Biochemist: The site on this Bacteroidota tellurite resistance protein, TerB, mixes greasy helical surface with arginines and glutamates. How does a nanobody cover the hydrocarbon while satisfying the charges?

The target, possibly one domain of the protein: MNQNYQLGLLHLVHLLIGADGIIDIRELEALCKITADEKISDEVLRFFEETKSNKSEREIYDSGLEHLQLCSDQEKLKIFALLYCLSEIDGRVHVKEIRLLLYSINSAGIGFNDVVNYAKMNPSALS

The starting nanobody: QVQLQESGGGLVQPGGSLRLSCAASGLTEDLLLLGWFRQAPGKEREFVAMIVWGSSLSDYADSVKGRFTISRDNGKNTVYLQMDSLKPEDTAVYYCAALVVGDPFEPSESEILSWGQGTQVTVSS

Co-folded model of the target and the binder:
């Protein structure tokens, strides 16, 4: 994985987990699994934490999309499939999380149905 | 054009159940949310529930959480609202709506494309 993939994923996961102001323990466990499975180093995690420390959520979002622009379509699909699975983890999501996910997929030029199909064909990521 | 037709309203006793249906036609490839809103006499129209077309992702107003369930039928272009444990305060005209998702960091970016004509739900003894 390139750093743009890892940083794009981290920016969007951060926003998705925090979107309703309530952090579910199952979402935190999924974040830990994602960082392990994607082999995101402590160095990249510290860089992300430093980068976001003085940014608004809008600035974090814009930065996340900038990283995604440097990803392949397959990398974007994987990122959005992981975000989709994360959104389903407690069986219900806030409308803010849904809006974030759907708008981001459209902005990246990726089909929502392709994301859902990818998630169904690759369920081991978070299930 | 997206067209929506509600059905299933009626009179029911407190604690009873109703199932509303919304038949949709003219759905586009745009990112769509389908949902239910309601308006009681003398009150503003309020959100009840929504579902992402093509998935199981959904959300509910706090006032109906745990009592109402939104669902869809993939083969029939229909969204349902199962309403259980009905209370007198659920009395309203219920509207089906189709929405397009906008930028989540801009004010009020979701836009309603279409409303149904409404179906009356009355919860009374």
């Amino acid at each position: 994985m390139n750093q743009n993939y890892q940083l794009g994923l981290l920016h969007l996961v951060h926003l998705l987990i925090g979107a309703d102001g309530i952090i579910d323990i199952r979402e935190l466990e999924a974040l830990c699994k994602i960082t392990a499975d994607e082999k995101i180093s402590d160095e990249v995690l510290r860089f992300f934490e430093e980068t976001k420390s003085n940014k608004s959520e809008r600035e974090i979002y814009d930065s996340g999309l900038e990283h995604l622009q440097l990803c392949s379509d397959q990398e974007k699909l994987k990122i959005f499939a992981l975000l989709y699975c994360l959104s389903e983890i407690d069986g219900r999501v806030h409308v803010k999380e849904i809006r974030l996910l759907l708008y981001s997929i459209n902005s990246a030029g990726i089909g929502f149905n392709d994301v859902v199909n990818y998630a169904k064909m690759n369920p081991s990521a978070l299930s | 054009q997206v067209q929506l037709q509600e059905s299933g309203g009626g009179l029911v006793q407190p604690g009873g159940s109703l199932r509303l249906s919304c038949a949709a036609s003219g759905l586009t490839e745009d990112l769509l949310l389908l949902g239910w809103f309601r308006q009681a006499p003398g009150k503003e129209r309020e959100f009840v529930a929504m579902i992402v077309w093509g998935s199981s992702l959904s959300d509910y107003a706090d006032s109906v959480k745990g009592r109402f369930t939104i669902s869809r039928d993939n083969g029939k272009n229909t969204v349902y609202l199962q309403m259980d444990s009905l209370k007198p305060e659920d009395t309203a005209v219920y509207y089906c709506a189709a929405l397009v998702v906008g930028d989540p960091f801009e004010p009020s970016e979701s836009e309603i494309l279409s409303w149904g004509q409404g179906t009356q739900v009355t919860v009374s003894s």

Structural biologist: Its CDR2 lies over the target's hydrophobic I98, L102 and F112, while CDR3 meets target R58 and R99. Numbering is sequential along each chain, not by an antibody scheme. All structures and binding effects here are computed, not measured.

Biochemist: Take that as the reference. What does V52P+S58T+D103G+P107E do to the nanobody?

Structural biologist: It is expected to reduce affinity. In CDR2, V52 rested on target I98, L102 and F112, and in CDR3, D103 formed a salt bridge with target R58. Glycine cannot keep that bridge, but the design has no reliable pose, so blame is hard to assign.

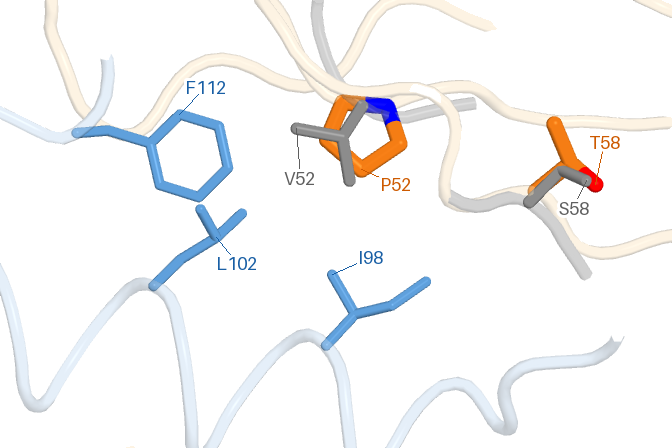
V52P and S58T by target I98, L102 and F112, with old side chains gray, new ones orange and target residues blue. Each close-up shows one of several predicted models, with close polar atoms joined by dashes; the text goes by what most predictions agree on, which may be fewer bonds.

Biochemist: And L33M+S55D+G102L+D103W?

Structural biologist: A poorer predicted binder, with an uncertain placement. Tryptophan removes the charge facing target R58, and S55D puts a carboxylate where serine touched target F112. Either could be costly.

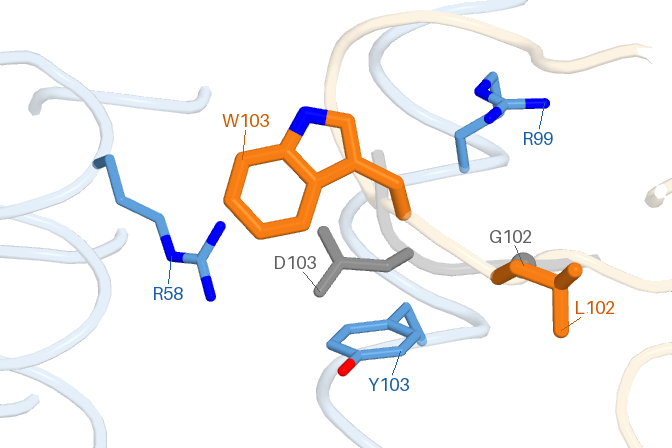
D103W and G102L near target R58, R99 and Y103.

Biochemist: What about P104K alone?

Structural biologist: A large predicted loss. This CDR3 proline sat against target R99, L100 and Y103. No dependable pose emerges, but lysine plausibly loosens the loop and brings positive charge beside an arginine.

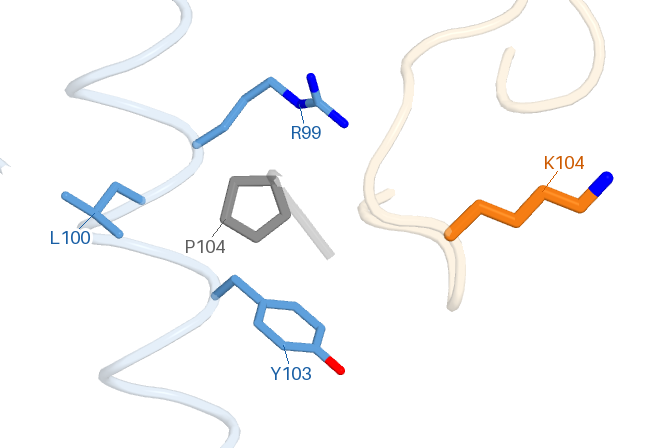
P104K laid onto the reference pose, with target R99, L100 and Y103.

Biochemist: How does S55N+L57G fare in CDR2?

Structural biologist: It is predicted to bind more weakly. L57 nestled among target Y84, S87, E88, V93 and I98, and glycine has no side chain to fill that space. That is my suspect, though the pose is unresolved and S55N may contribute.

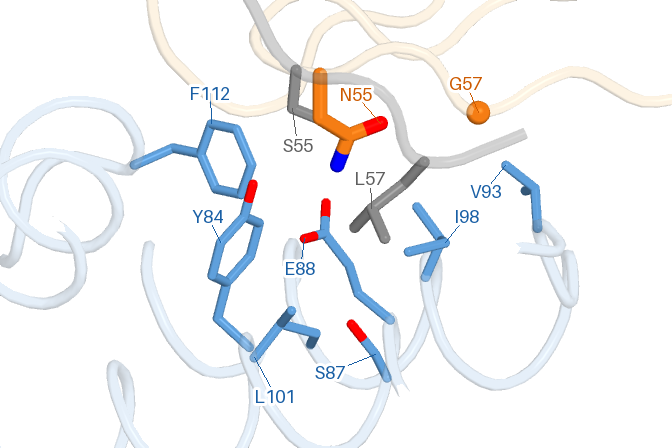
L57G and S55N near target Y84, V93, I98 and F112.

Biochemist: And D103A+F105H in CDR3?

Structural biologist: The predicted effect is strongly negative. The F105 ring lay against target L15, E57, R58, Y61 and L100. Histidine is smaller and more polar, and alanine cannot pair with target R58. The model finds no convincing arrangement.

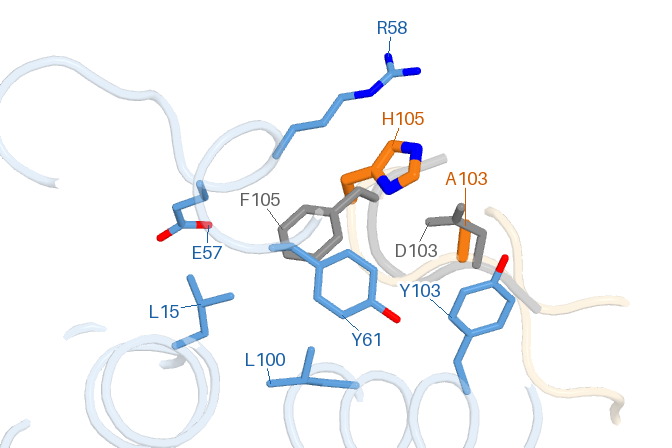
F105H and D103A with target L15, E57, R58, Y61 and L100.

Biochemist: What does G102Q do?

Structural biologist: It is expected to enhance affinity, and becomes the reference. Like the glycine, this CDR3 glutamine only grazes target R99 and Y103, so its own contacts don't explain the result. Elsewhere, binder L33, V101 and P104 pick up target L102, Y103 and Y61 respectively, while some other packing goes. Perhaps replacing a flexible glycine settles the loop.

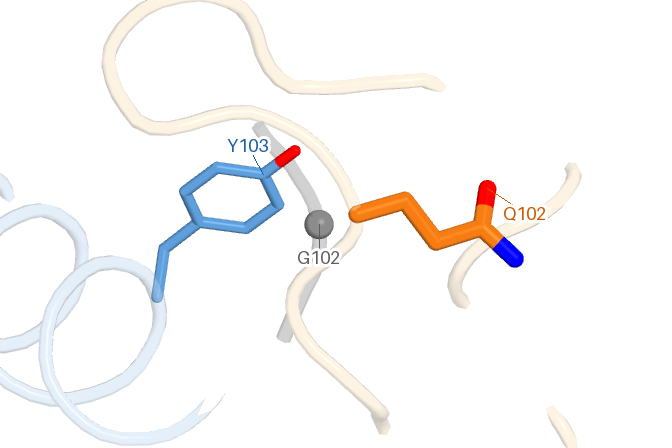
G102Q beside target Y103.

Biochemist: What happens with L31N+V52A?

Structural biologist: A predicted gain, and both swaps are carried forward. In CDR1, N31 keeps the leucine's contact with target N106 but leaves L102. A52 still touches target L102 and F112 but no longer I98. Meanwhile binder D30 comes against target G111 and F112, hydrogen bonding to the F112 backbone. Trimming these side chains may let CDR1 approach more closely.

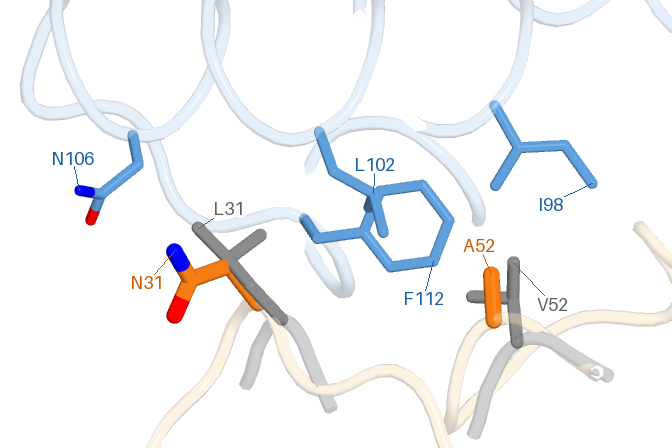
V52A and L31N with target I98, L102, N106 and F112.

Biochemist: How about N31S+M50F+A52L+S55W?

Structural biologist: This design is a much poorer predicted binder. W55 adds a hydrogen bond to target Y84 and reaches L101 and V116, F50 adds target I98, and L52 keeps the alanine's partners. But S31 trades target N106 for F112, and binder D30 loses its new backbone bond. Extra bulk in CDR2 may displace CDR1, so added contact need not help.

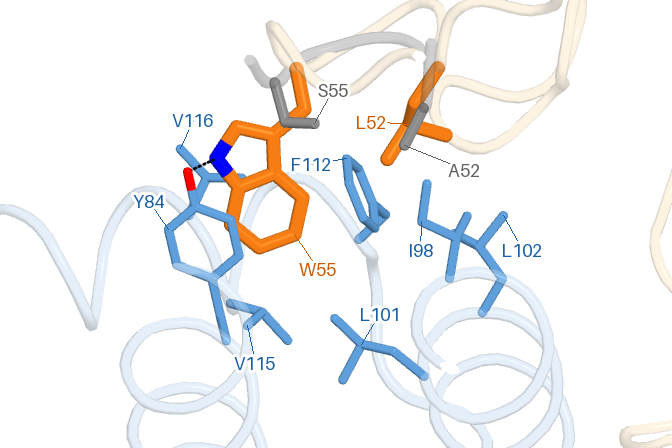
S55W and A52L near target Y84, L101, L102, F112 and V116.

Biochemist: And L32S+S56M+D59G+V101D?

Structural biologist: It is expected to reduce affinity sharply, and its pose is unclear. In CDR2, D59 hydrogen bonded to the backbone of target V95, which a glycine cannot do through a side chain. V101D also puts charge where valine lay against target R99 and Y103. The other two positions had little contact.

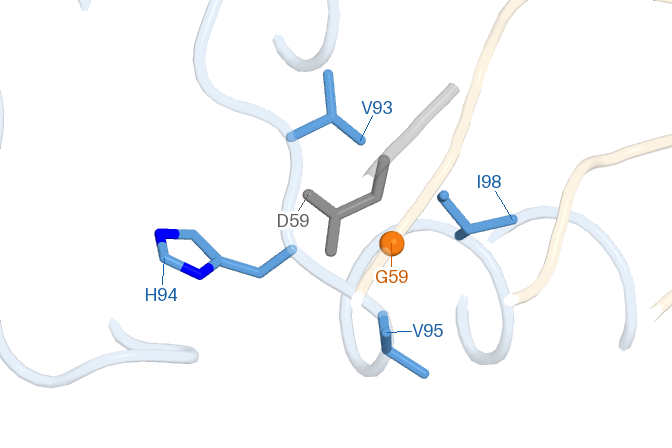
D59G beside target V93, H94, V95 and I98.

Biochemist: What of G54V+S56P+V101P+E111D?

Structural biologist: It is predicted to bind more tightly, and takes over as the reference. V54 packs against target F112, which glycine only brushed. P101 keeps the valine's contacts with target R99 and Y103, D111 preserves the salt bridge to R99, and P56 stays peripheral. Added hydrophobic contact and stiffer loops could both help, but no swap is isolated.

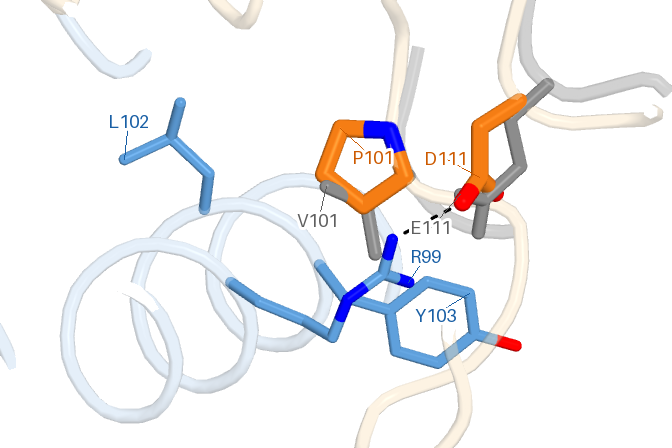
V101P and E111D with target R99, L102 and Y103.

Biochemist: Does L34I in CDR1 matter?

Structural biologist: Predicted affinity is essentially unchanged, so the reference keeps its leucine. Neither isomer makes lasting contact with the target.

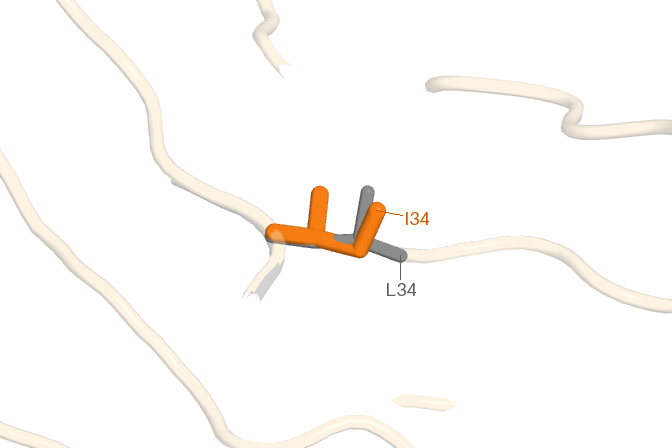
L34I, with no target residue close enough to draw.

Biochemist: And S58D+P104N?

Structural biologist: The predicted loss is large, with no trustworthy pose. In the reference, P104 rests on target Y61 and Y103, and asparagine would offer those rings a polar amide. S58D also introduces charge near the target's nonpolar V93 and I98.

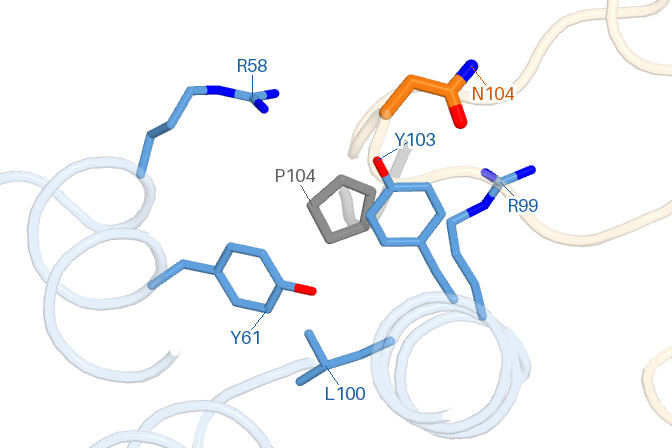
P104N laid onto the reference pose, with target Y61, R99 and Y103.

Biochemist: How does D30A+S58F+P104L+D111E compare?

Structural biologist: It is predicted to bind far more weakly, and cannot be placed with confidence. Alanine lacks the carboxylate of D30, which bonded to the backbone of target F112 and N113. Leucine keeps position 104 nonpolar but gives up the ring, hinting that proline's shape matters, though the other swaps cloud this.

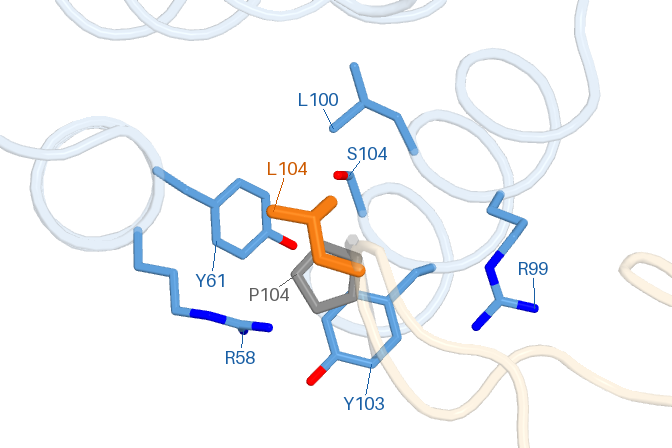
P104L near target R58, Y61, R99 and Y103.

Biochemist: What about L32V+P56A+F105L+S108V?

Structural biologist: A much poorer predicted binder. L105 still meets target E57, R58 and Y61 but falls short of L15. V108 gains packing on target R99, while positions 32 and 56 lose their faint contacts and binder N31 leaves target N106. Leucine may be too small to stand in for the aromatic ring.

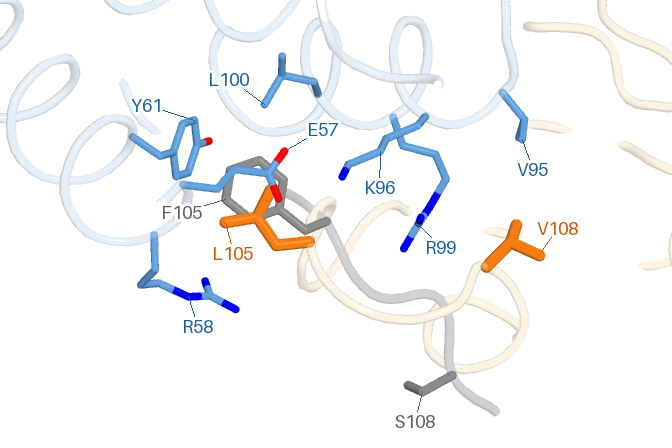
F105L and S108V with target E57, R58, Y61 and R99.

Biochemist: And L32V+L57Y+D59E+P104S?

Structural biologist: The predicted effect is strongly negative, and the pose is in doubt. Tyrosine may crowd the space L57 filled by target Y84, V93 and I98. Glutamate may overshoot the target V95 backbone, and serine again removes the proline.

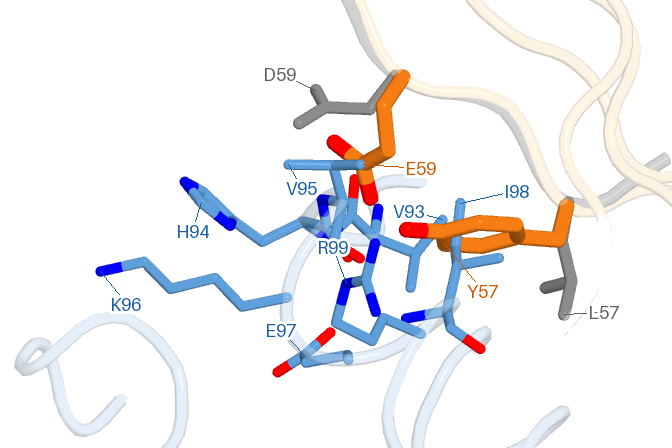
L57Y and D59E laid onto the reference pose, with target V93, H94, V95 and I98.

Biochemist: What does N31L+L32T+D103G+F105I give?

Structural biologist: A large predicted loss. G103 keeps the backbone hydrogen bond to target R99 but loses the R58 salt bridge, and I105 touches only target E57. L31 adds target L102 and Y103, yet binder D30 lets go of target G111 and F112. That suggests weakened anchors in both CDR1 and CDR3.

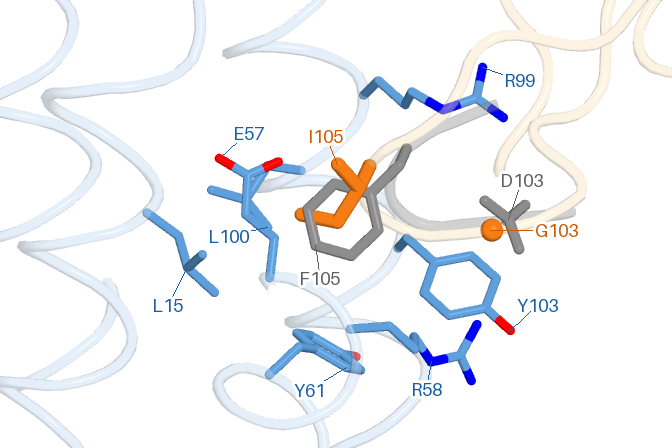
F105I and D103G with target L15, E57, R58, Y61 and R99.

Biochemist: Which design comes out best overall?

Structural biologist: The one carrying L31N+V52A+G54V+S56P+V101P+G102Q+E111D. It is a far better predicted binder than the start, with a confidently modelled interface.

Its sequence: QVQLQESGGGLVQPGGSLRLSCAASGLTEDNLLLGWFRQAPGKEREFVAMIAWVSPLSDYADSVKGRFTISRDNGKNTVYLQMDSLKPEDTAVYYCAALVPQDPFEPSESDILSWGQGTQVTVSS

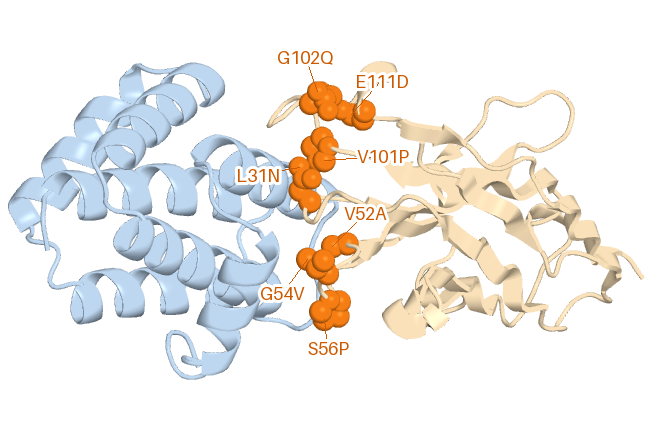
The final complex, with the target pale blue, the binder pale orange and side chains that differ from the start as orange spheres.

Biochemist: So what does this target want from a binder?

Structural biologist: The predictions favor a CDR3 with proline at 104 against target Y61 and Y103, phenylalanine at 105 reaching target L15, and acids at 103 and 111 paired with target R58 and R99. They favor glutamine over glycine at 102.

In CDR2 they favor leucine at 57 by target V93 and I98, and modest side chains at 52, 54 and 55 around the target's L102 and F112 patch. Aspartates at 30 and 59 bond to exposed target backbone, with N31 beside target N106.

They argue against replacing P104, shrinking F105, removing those acids or loading CDR2 with bulk. Of these warnings, only the one about P104 rests on a single swap; the others are inferred from combinations.